# Designing a minibinder against a TOBE domain-containing protein

The target is a TOBE domain-containing protein from Alloacidobacterium dinghuense.

Target sequence: MKISARNVLGGTVKNVTKGAVNAEVTLALQGGETVVSIITNHSVDSLGLHEGSAAHAIIKASEVMVGKNVENAKLSARNVLSGEVARLEPGAVNSEVEIKLAGGTPIVASITKASVRALDLQLGNKVSAIIKASHVLLGV

Starting binder sequence: SSPAFEEFLQQFDPTEQEIRRIFYRMAQLLRGKSAGAKQEFMQQIRDFYADDEDPDNLQDPRIQRLLRDLEEAMQ

The predicted pose of the binder on its target:
């Protein structure tokens, strides 16, 4: 039976910073992590998003990258979430990697088998989930 | 959500059910908003399913049914 290829992370809007066209929305997750999303100002207004709003971060597993030893790296991706490998499930082409974040929140990445080998991923390894802010869909 | 939409959702796993309920609620919040806001939302949902390599994509009749249900919910 196939496990869902998507992540739904519940939380509360911590901050909304509007730019010229797009807004940066920071969501405080129930486990204590924060996630940044970039959406249009129009979406912020039409969905009524403000500090204190309940919201969800919806992220495709294929858009979650996995990194080892990147805690001190400078990355253009706005979301670098530390955790450890809790599950590795090989598929035909890709592997599912479940990362348990520091606050206990699980997040699933779908990466190639070659990437699993290149990173030498094993259960218990300390890793980071790396997610571009533009790949985080906000739901209310 | 409507009873028909909830029945439709039963064929999906629990995570997909939750996501589609969130989308449906968002559609309902857009009732009475501008045509531009509704179009932007629908484009966002189409973009979410646009990758043909994803198991759930725009070629899937169930996703096409979802898009129709969301458009109806915005009315």
């Amino acid at each position: 039976m196939k496990i869902s290829a998507r992540n739904v992370l519940g939380g509360t809007v911590k901050n909304v910073t509007k730019g010229a066209v797009n807004a940066e929305v920071t969501l405080a997750l129930q486990g204590g992590e924060t996630v940044v999303s970039i959406i249009t100002n129009h979406s912020v207004d039409s969905l009524g998003l403000h500090e204190g709003s309940a919201a969800h971060a919806i992220i495709k597993a294929s858009e979650v990258m996995v990194g080892k030893n990147v805690e001190n790296a400078k990355l253009s991706a706005r979301n670098v979430l530390s955790g450890e490998v809790a599950r590795l499930e090989p598929g035909a082409v890709n592997s599912e990697v479940e990362i348990k974040l520091a606050g206990g929140t699980p997040i699933v990445a779908s990466i190639t088998k070659a990437s699993v080998r290149a990173l030498d991923l094993q259960l218990g390894n300390k890793v980071s989930a790396i997610i571009k802010a533009s790949h985080v869909l906000l739901g209310v | 959500s409507s009873p028909a939409f909830e029945e439709f959702l039963q064929q999906f796993d629990p995570t997909e059910q939750e996501i589609r309920r969130i989308f449906y609620r968002m559609a309902q919040l857009l009732r009475g908003k501008s045509a531009g806001a509704k179009q932007e939302f629908m484009q966002q949902i189409r973009d979410f399913y646009a990758d043909d390599e994803d198991p759930d994509n725009l070629q899937d009749p169930r996703i096409q049914r979802l898009l129709r249900d969301l458009e109806e919910a915005m009315q």

All structures and outcomes here are computed predictions, and none has been measured in a laboratory.

## Round 1: Ile63Thr

For this binder, Ile63Thr is predicted to help binding. Position 63 lies in the binder's fourth helix, and neither the hydrophobic isoleucine nor the smaller, polar threonine makes a lasting contact with the target. The contacts therefore do not explain the gain, which may come indirectly through the binder's own structure. The variant replaces the starting design as the parent, the best design so far, on which each new substitution is made and judged.

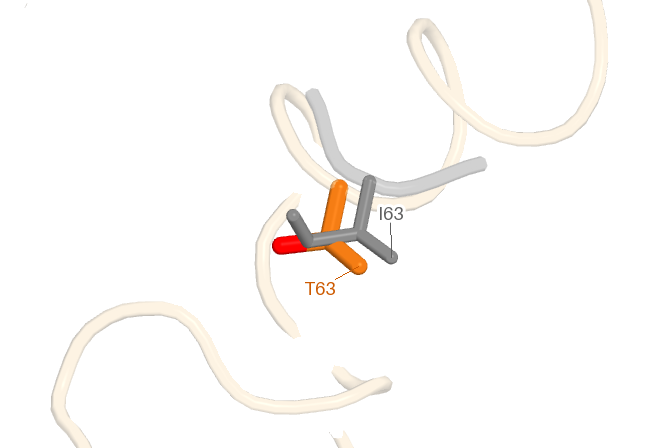
Ile63Thr, with the old side chain in gray and the new in orange; target residues, blue in the close-ups, are too distant to appear here. Here and below, any dashes link polar atoms that lie close in one sampled model; the discussion ignores those that don't recur across predictions.

## Round 2: Thr15Asn

For Thr15Asn, the predicted call is worse. In the parent, Thr15 of the second helix only grazes the target's Arg6 and Val8. Asparagine forms a hydrogen bond to the backbone of Arg6, yet the design loses ground. A polar group must give up water to make such a bond, and asparagine also lacks threonine's branch at the beta carbon, so either cost could outweigh the new contact. Thr15 stays.

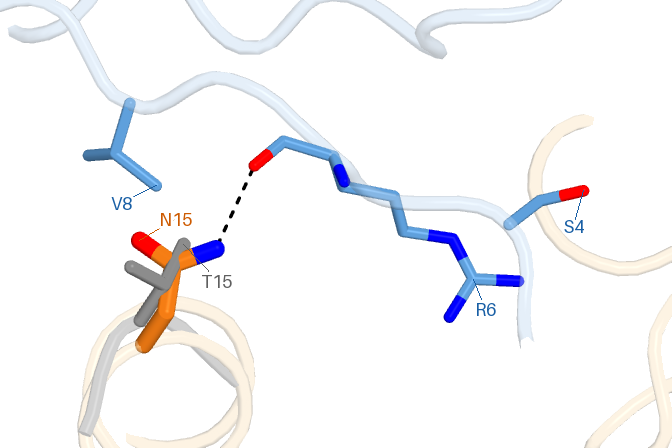
Thr15Asn beside the target's Ser4, Arg6 and Val8.

## Round 3: Thr15Val

The Thr15Val mutant looks like a wash in the prediction. Valine keeps threonine's branched shape but replaces its hydroxyl with a methyl, and it settles against the target's Ser4 and Arg6. Elsewhere, the binder's Asp47 gains a backbone hydrogen bond to the target's Lys60, and its Glu53 a hydrogen bond to the target's Asn94. An unfavorable approach between the binder's Arg20 and Arg6 disappears, but so does the salt bridge from the binder's Asp56 to Arg6. These changes plausibly cancel, and the parent is kept.

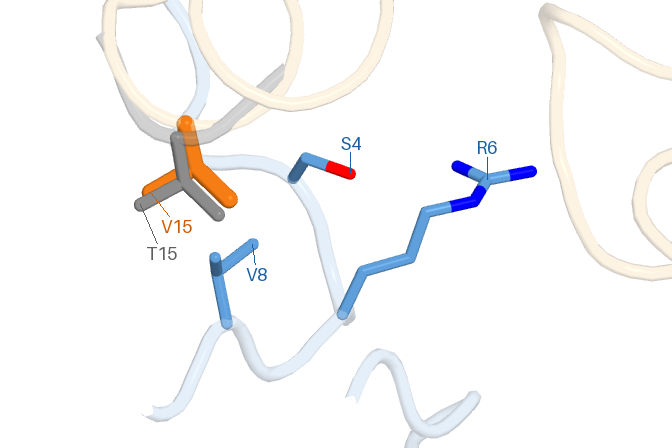
Thr15Val with the target's Ser4, Arg6 and Val8.

## Round 4: Gly36Thr

Gly36Thr is expected to be binding-neutral. This position in the third helix makes only glancing contact with the target's His42, whether it holds glycine or threonine. There appears to be room for a small side chain, but little for it to engage. The substitution is not carried forward.

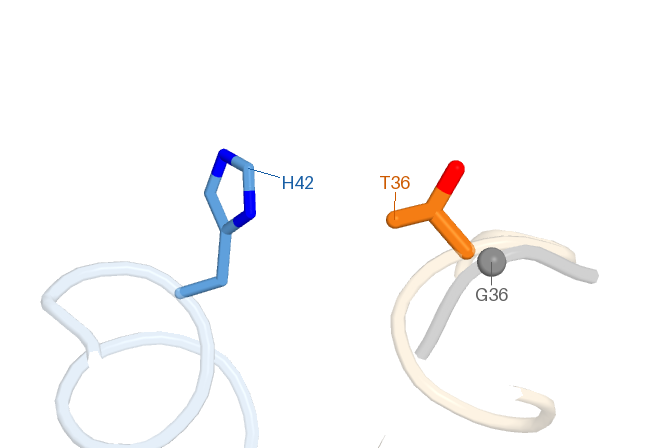
Gly36Thr near the target's His42.

## Round 5: Asp13Tyr

The computed verdict on Asp13Tyr is no difference. Asp13 sits in the loop before the binder's second helix and has no persistent partner on the target. Tyrosine reaches just far enough to brush the target's Met1. An aromatic ring is generally most useful when buried, and this one probably stays too exposed to contribute. The parent retains Asp13.

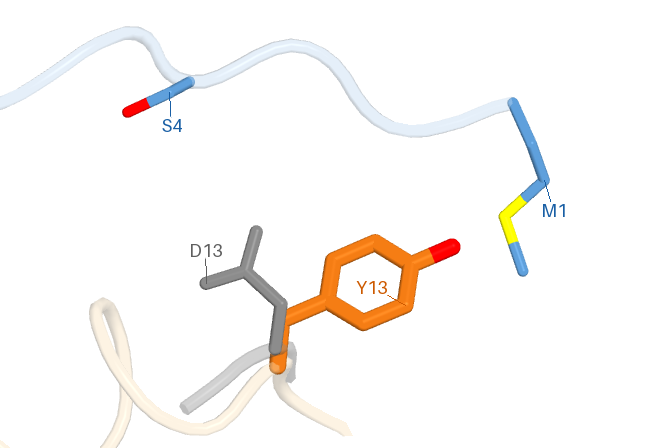
Asp13Tyr with the target's Met1 and Ser4.

## Round 6: Glu40Gly

As modelled, the Glu40Gly mutant looks like a step backward. Glu40, in the third helix, both lies against the target's Thr40 and hydrogen-bonds to it. Glycine has no side chain and loses both interactions. It also tends to loosen helices, but the simplest inference is that glutamate's pairing with Thr40 matters. Glu40 is kept.

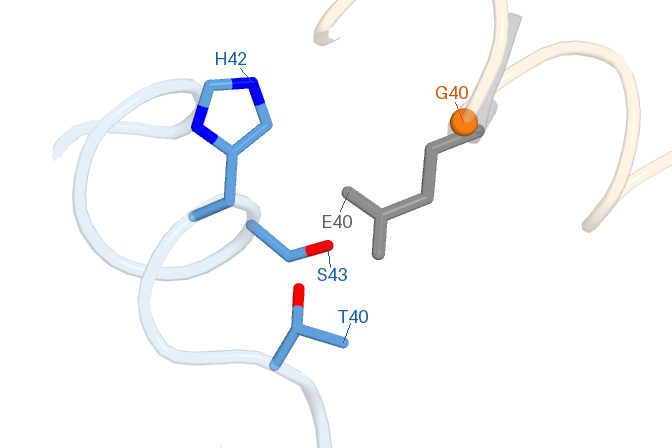
Glu40Gly with the target's Thr40, His42 and Ser43.

## Round 7: Glu16Leu

For this binder, Glu16Leu leaves predicted binding about the same. Glu16 in the second helix forms a salt bridge with the target's Arg6, which leucine only skims. Meanwhile, the binder's Glu40 comes to rest against the target's His42, and the binder's Arg20 no longer sits close to the like-charged Arg6. The bridge seems dispensable, perhaps because these shifts compensate or because the binder's Asp56 still pairs with Arg6. With no gain, the parent stands.

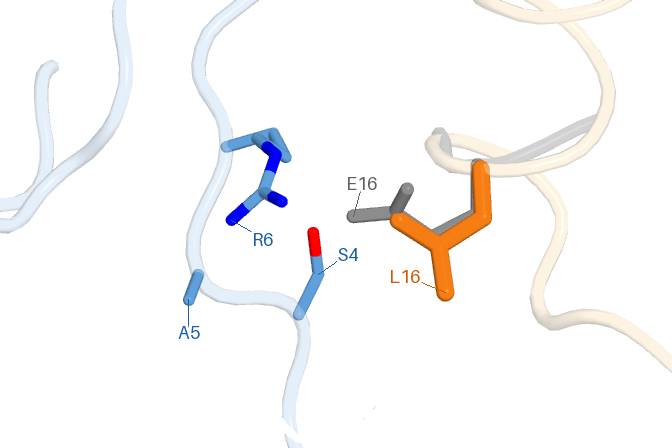
Glu16Leu beside the target's Ser4, Ala5 and Arg6.

## Round 8: Arg25Pro

For Arg25Pro, the predicted call is far worse. In the starting design, Arg25 reaches from the second helix to hydrogen-bond with the backbone of the target's Val140. With proline, no reliable bound arrangement emerges, so new contacts cannot be assigned. Proline lacks the backbone amide hydrogen that a helix needs and probably distorts this central part of the binding surface. The result thus says little about arginine itself, which is retained.

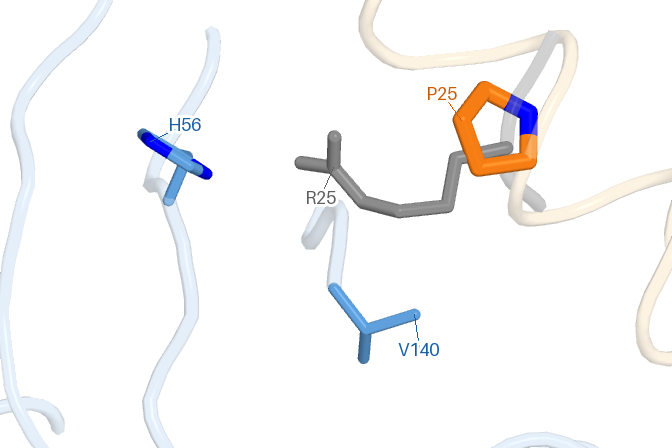
Arg25Pro with the target's His56 and Val140.

## Round 9: Ile22Leu

The Ile22Leu mutant looks like a setback for predicted binding. Ile22, in the second helix, nestles against the target's His56, Ile58 and Gly139, all on strands. Leucine touches the same residues, so the list of partners does not explain the loss. The two side chains have the same volume but branch at different carbons, which suggests that this site is sensitive to shape. Ile22 remains.

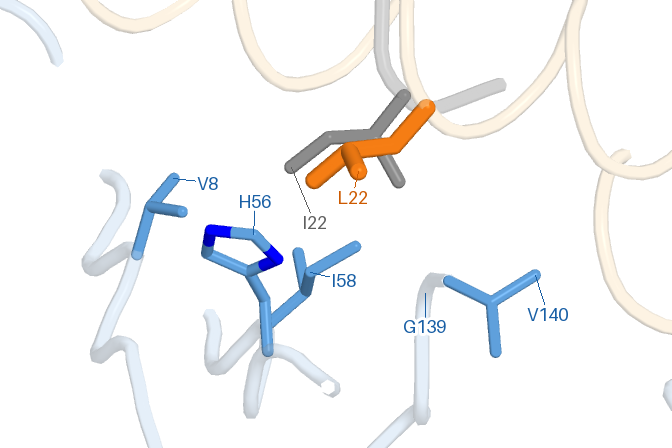
Ile22Leu among the target's Val8, His56, Ile58, Gly139 and Val140.

## Round 10: Lys33Glu

Lys33Glu is predicted to hinder binding. The position lies in the loop between the second and third helices, and both residues make only light contact with the target's Ser46. The contacts change farther away: the binder's Thr15 closes onto the target's Arg6, while the binder's Arg20 moves away from that arginine and its Asp56 loses the salt bridge to it. The charge reversal may shift how the binder sits. Since the neutral Thr15Val loses the same bridge, however, that alone is an unlikely explanation. Lys33 is kept.

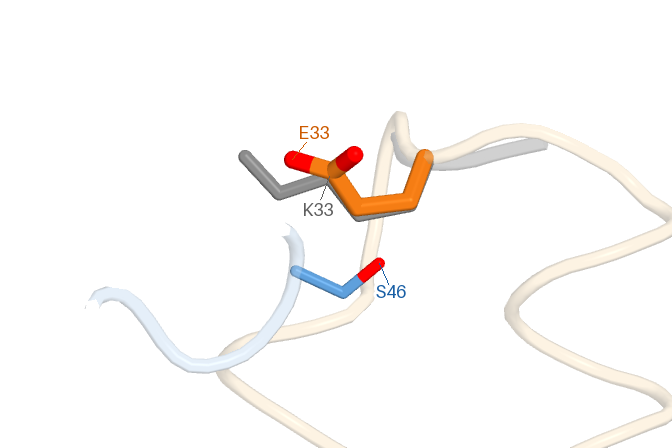
Lys33Glu next to the target's Ser46.

## Round 11: Ala37Leu

The computed verdict on Ala37Leu is worse. Ala37 in the third helix rests against His42, on a helix of the target, and leucine keeps that contact without finding another partner. The added hydrophobic bulk may crowd the histidine or suit its polar surroundings poorly. The parent is unchanged.

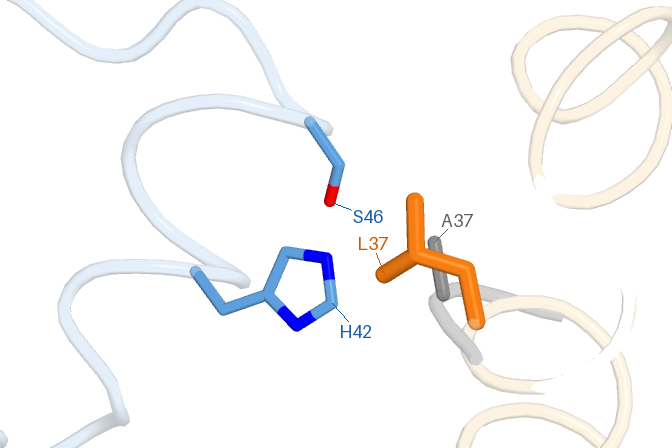
Ala37Leu with the target's His42 and Ser46.

## Round 12: Ile22Phe

In the prediction, the Ile22Phe mutant looks like a large step backward. Whereas isoleucine fits against the target's His56, Ile58 and Gly139, the phenylalanine variant cannot be placed on the target with confidence. A large, rigid ring probably does not fit this space. Together with the leucine result, this suggests that hydrophobicity is not enough and that both size and branching matter. Ile22 stays.

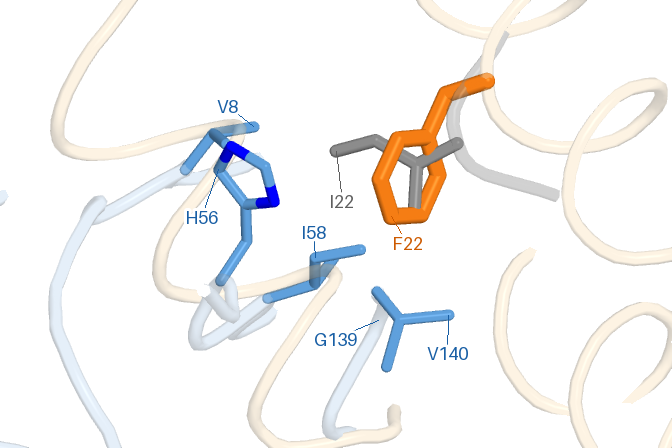
Ile22Phe, overlaid on the parent's pose, with the target's Val8, His56, Ile58, Gly139 and Val140.

## Round 13: Ala37Ser

For this binder, Ala37Ser is expected to help binding. Alanine sits directly against the target's His42, whereas serine touches both His42 and Ser46 only lightly. No new hydrogen bond accounts for the gain. Given the loss with leucine, a reasonable inference is that this polar patch prefers a small, polar neighbor. The variant becomes the parent, now carrying Ile63Thr + Ala37Ser.

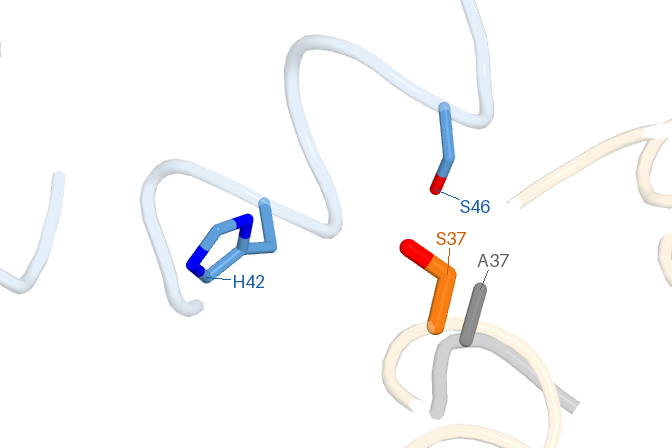
Ala37Ser beside the target's His42 and Ser46.

## Round 14: Glu40Phe

For Glu40Phe, the predicted call is far worse. The ring lies against the target's Thr40 and His42 but cannot make glutamate's hydrogen bond to Thr40. The binder's Phe23 gains contact with the target's Ile58, while its Leu30 parts from the target's Ser46 and Leu47 and its Gln44 from the target's Leu137. The bulky ring seems to displace the neighboring helices, adding lost packing to the lost bond. The parent keeps Glu40.

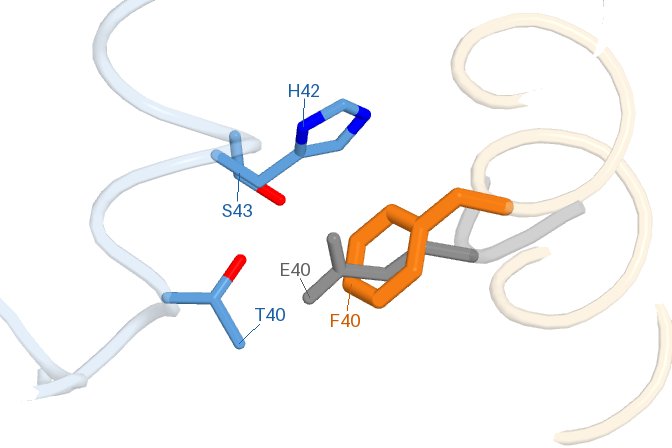
Glu40Phe with the target's Thr40, His42 and Ser43.

## Round 15: Phe48Gln

The Phe48Gln mutant looks like a severe setback in the prediction. Phe48, in the third helix, fits among the target's Arg6, Ile58, Lys60 and Leu137 and makes a backbone hydrogen bond to Lys60. The glutamine variant yields no dependable model of the complex. Isoleucine, leucine and the long aliphatic stems of arginine and lysine make a good setting for an aromatic ring, so a flexible, polar amide probably removes a central anchor. Phe48 is retained.

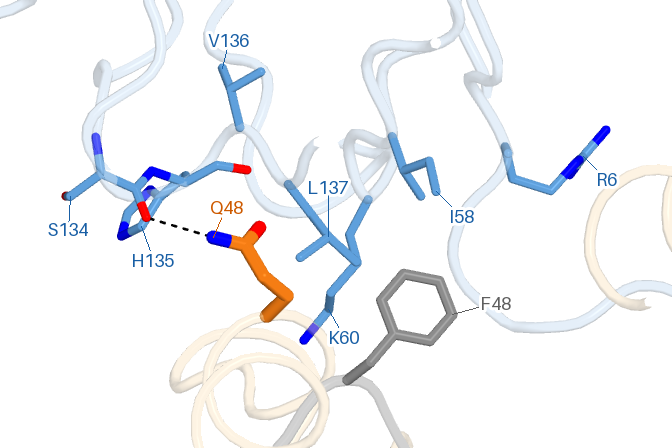
Phe48Gln amid target residues including Arg6, Ile58, Lys60 and Leu137.

## Round 16: Asp13Arg

Asp13Arg is predicted to hinder binding greatly. Aspartate has no stable target contact from this loop, and arginine just reaches the target's Lys2 and Ile3. The binder's Arg20 moves away from the target's Arg6, but the distant binder residue Leu30 loses its hold on the target's Ser46 and Leu47. Because uncharged tyrosine is tolerated here, the added positive charge is a likelier cause than the missing aspartate. Repulsion near the target's Lys2 and Arg6 could tilt the binder. The substitution is discarded.

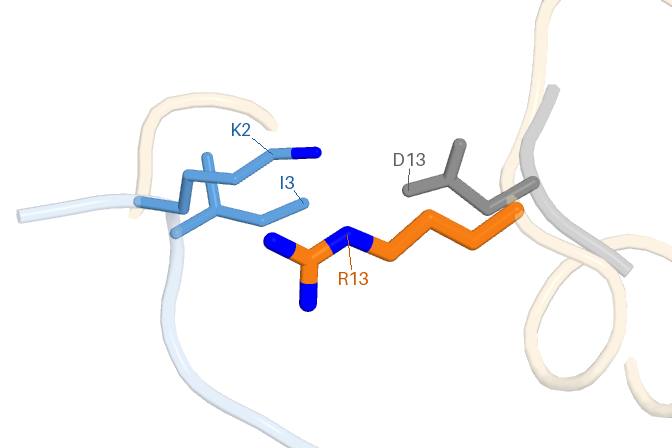
Asp13Arg near the target's Lys2 and Ile3.

## Round 17: Glu40Arg

The computed verdict on Glu40Arg is far worse. Arginine leaves glutamate's partner, the target's Thr40, and instead lies against His42 and hydrogen-bonds to it. The binder's Thr15 and Glu16 pick up contacts with the target's Ser4, and its Phe23 with the target's Ile58. However, the binder's Leu30 loses the target's Ser46 and Leu47, and its Pro55 loses the target's Ile3. Glycine, phenylalanine and arginine all give up the hydrogen bond to Thr40, and the two bulky residues also dislodge Leu30, which may explain their greater cost. The parent stands.

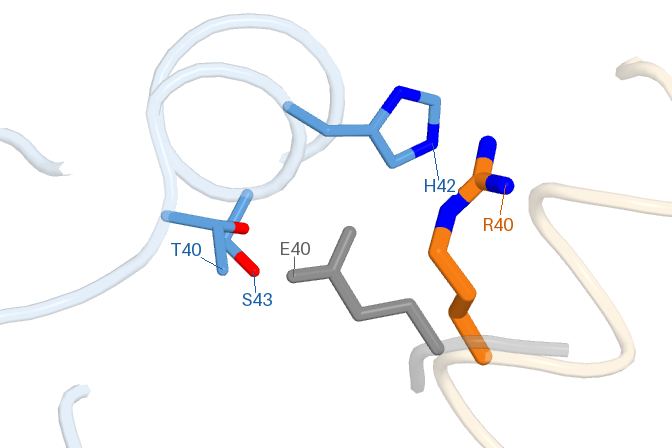
Glu40Arg with the target's Thr40, His42 and Ser43.

## The resulting design

The best design overall carries Ile63Thr + Ala37Ser. It is predicted to bind far better than the starting design, and its interface is modelled with confidence.

Final binder sequence: SSPAFEEFLQQFDPTEQEIRRIFYRMAQLLRGKSAGSKQEFMQQIRDFYADDEDPDNLQDPRTQRLLRDLEEAMQ

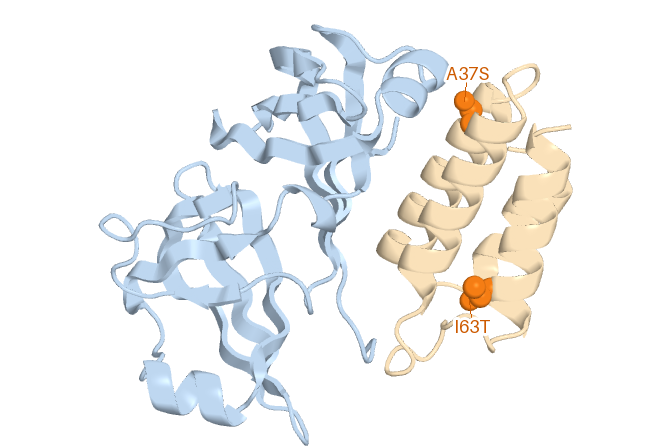
The final complex, with the target in pale blue, the binder in pale orange and the side chains that differ from the start as orange spheres.

## What the target wants from a binder

The predictions favor closely fitted hydrophobic side chains over the target's strands. The binder's Phe48 supplies an aromatic ring among the target's Arg6, Ile58, Lys60 and Leu137, and its Ile22 a beta-branched side chain against His56, Ile58 and Gly139. The binder's Ile19, Phe23, Met26 and Leu30 extend this surface in the model, although none is tested directly. Leu30 loses contact with the target's Ser46 and Leu47 in several of the poorest variants, so that contact appears worth protecting.

Beside this surface, the predictions favor glutamate at binder position 40 to hydrogen-bond with the target's Thr40, and a small, polar residue at binder position 37 near the target's His42. Acidic binder residues, Glu16, Asp54 and Asp56, surround the target's Arg6, though the Glu16 bridge appears expendable. Threonine is also preferred to isoleucine at binder position 63, away from the interface.

On the binder, the predictions argue against proline within the second helix, bulk at positions 22, 37 and 40, glycine at 40, a polar replacement for Phe48, asparagine at 15, and charge reversal at 13 or 33. They favor preserving the overall fit over adding a hydrogen bond at its expense.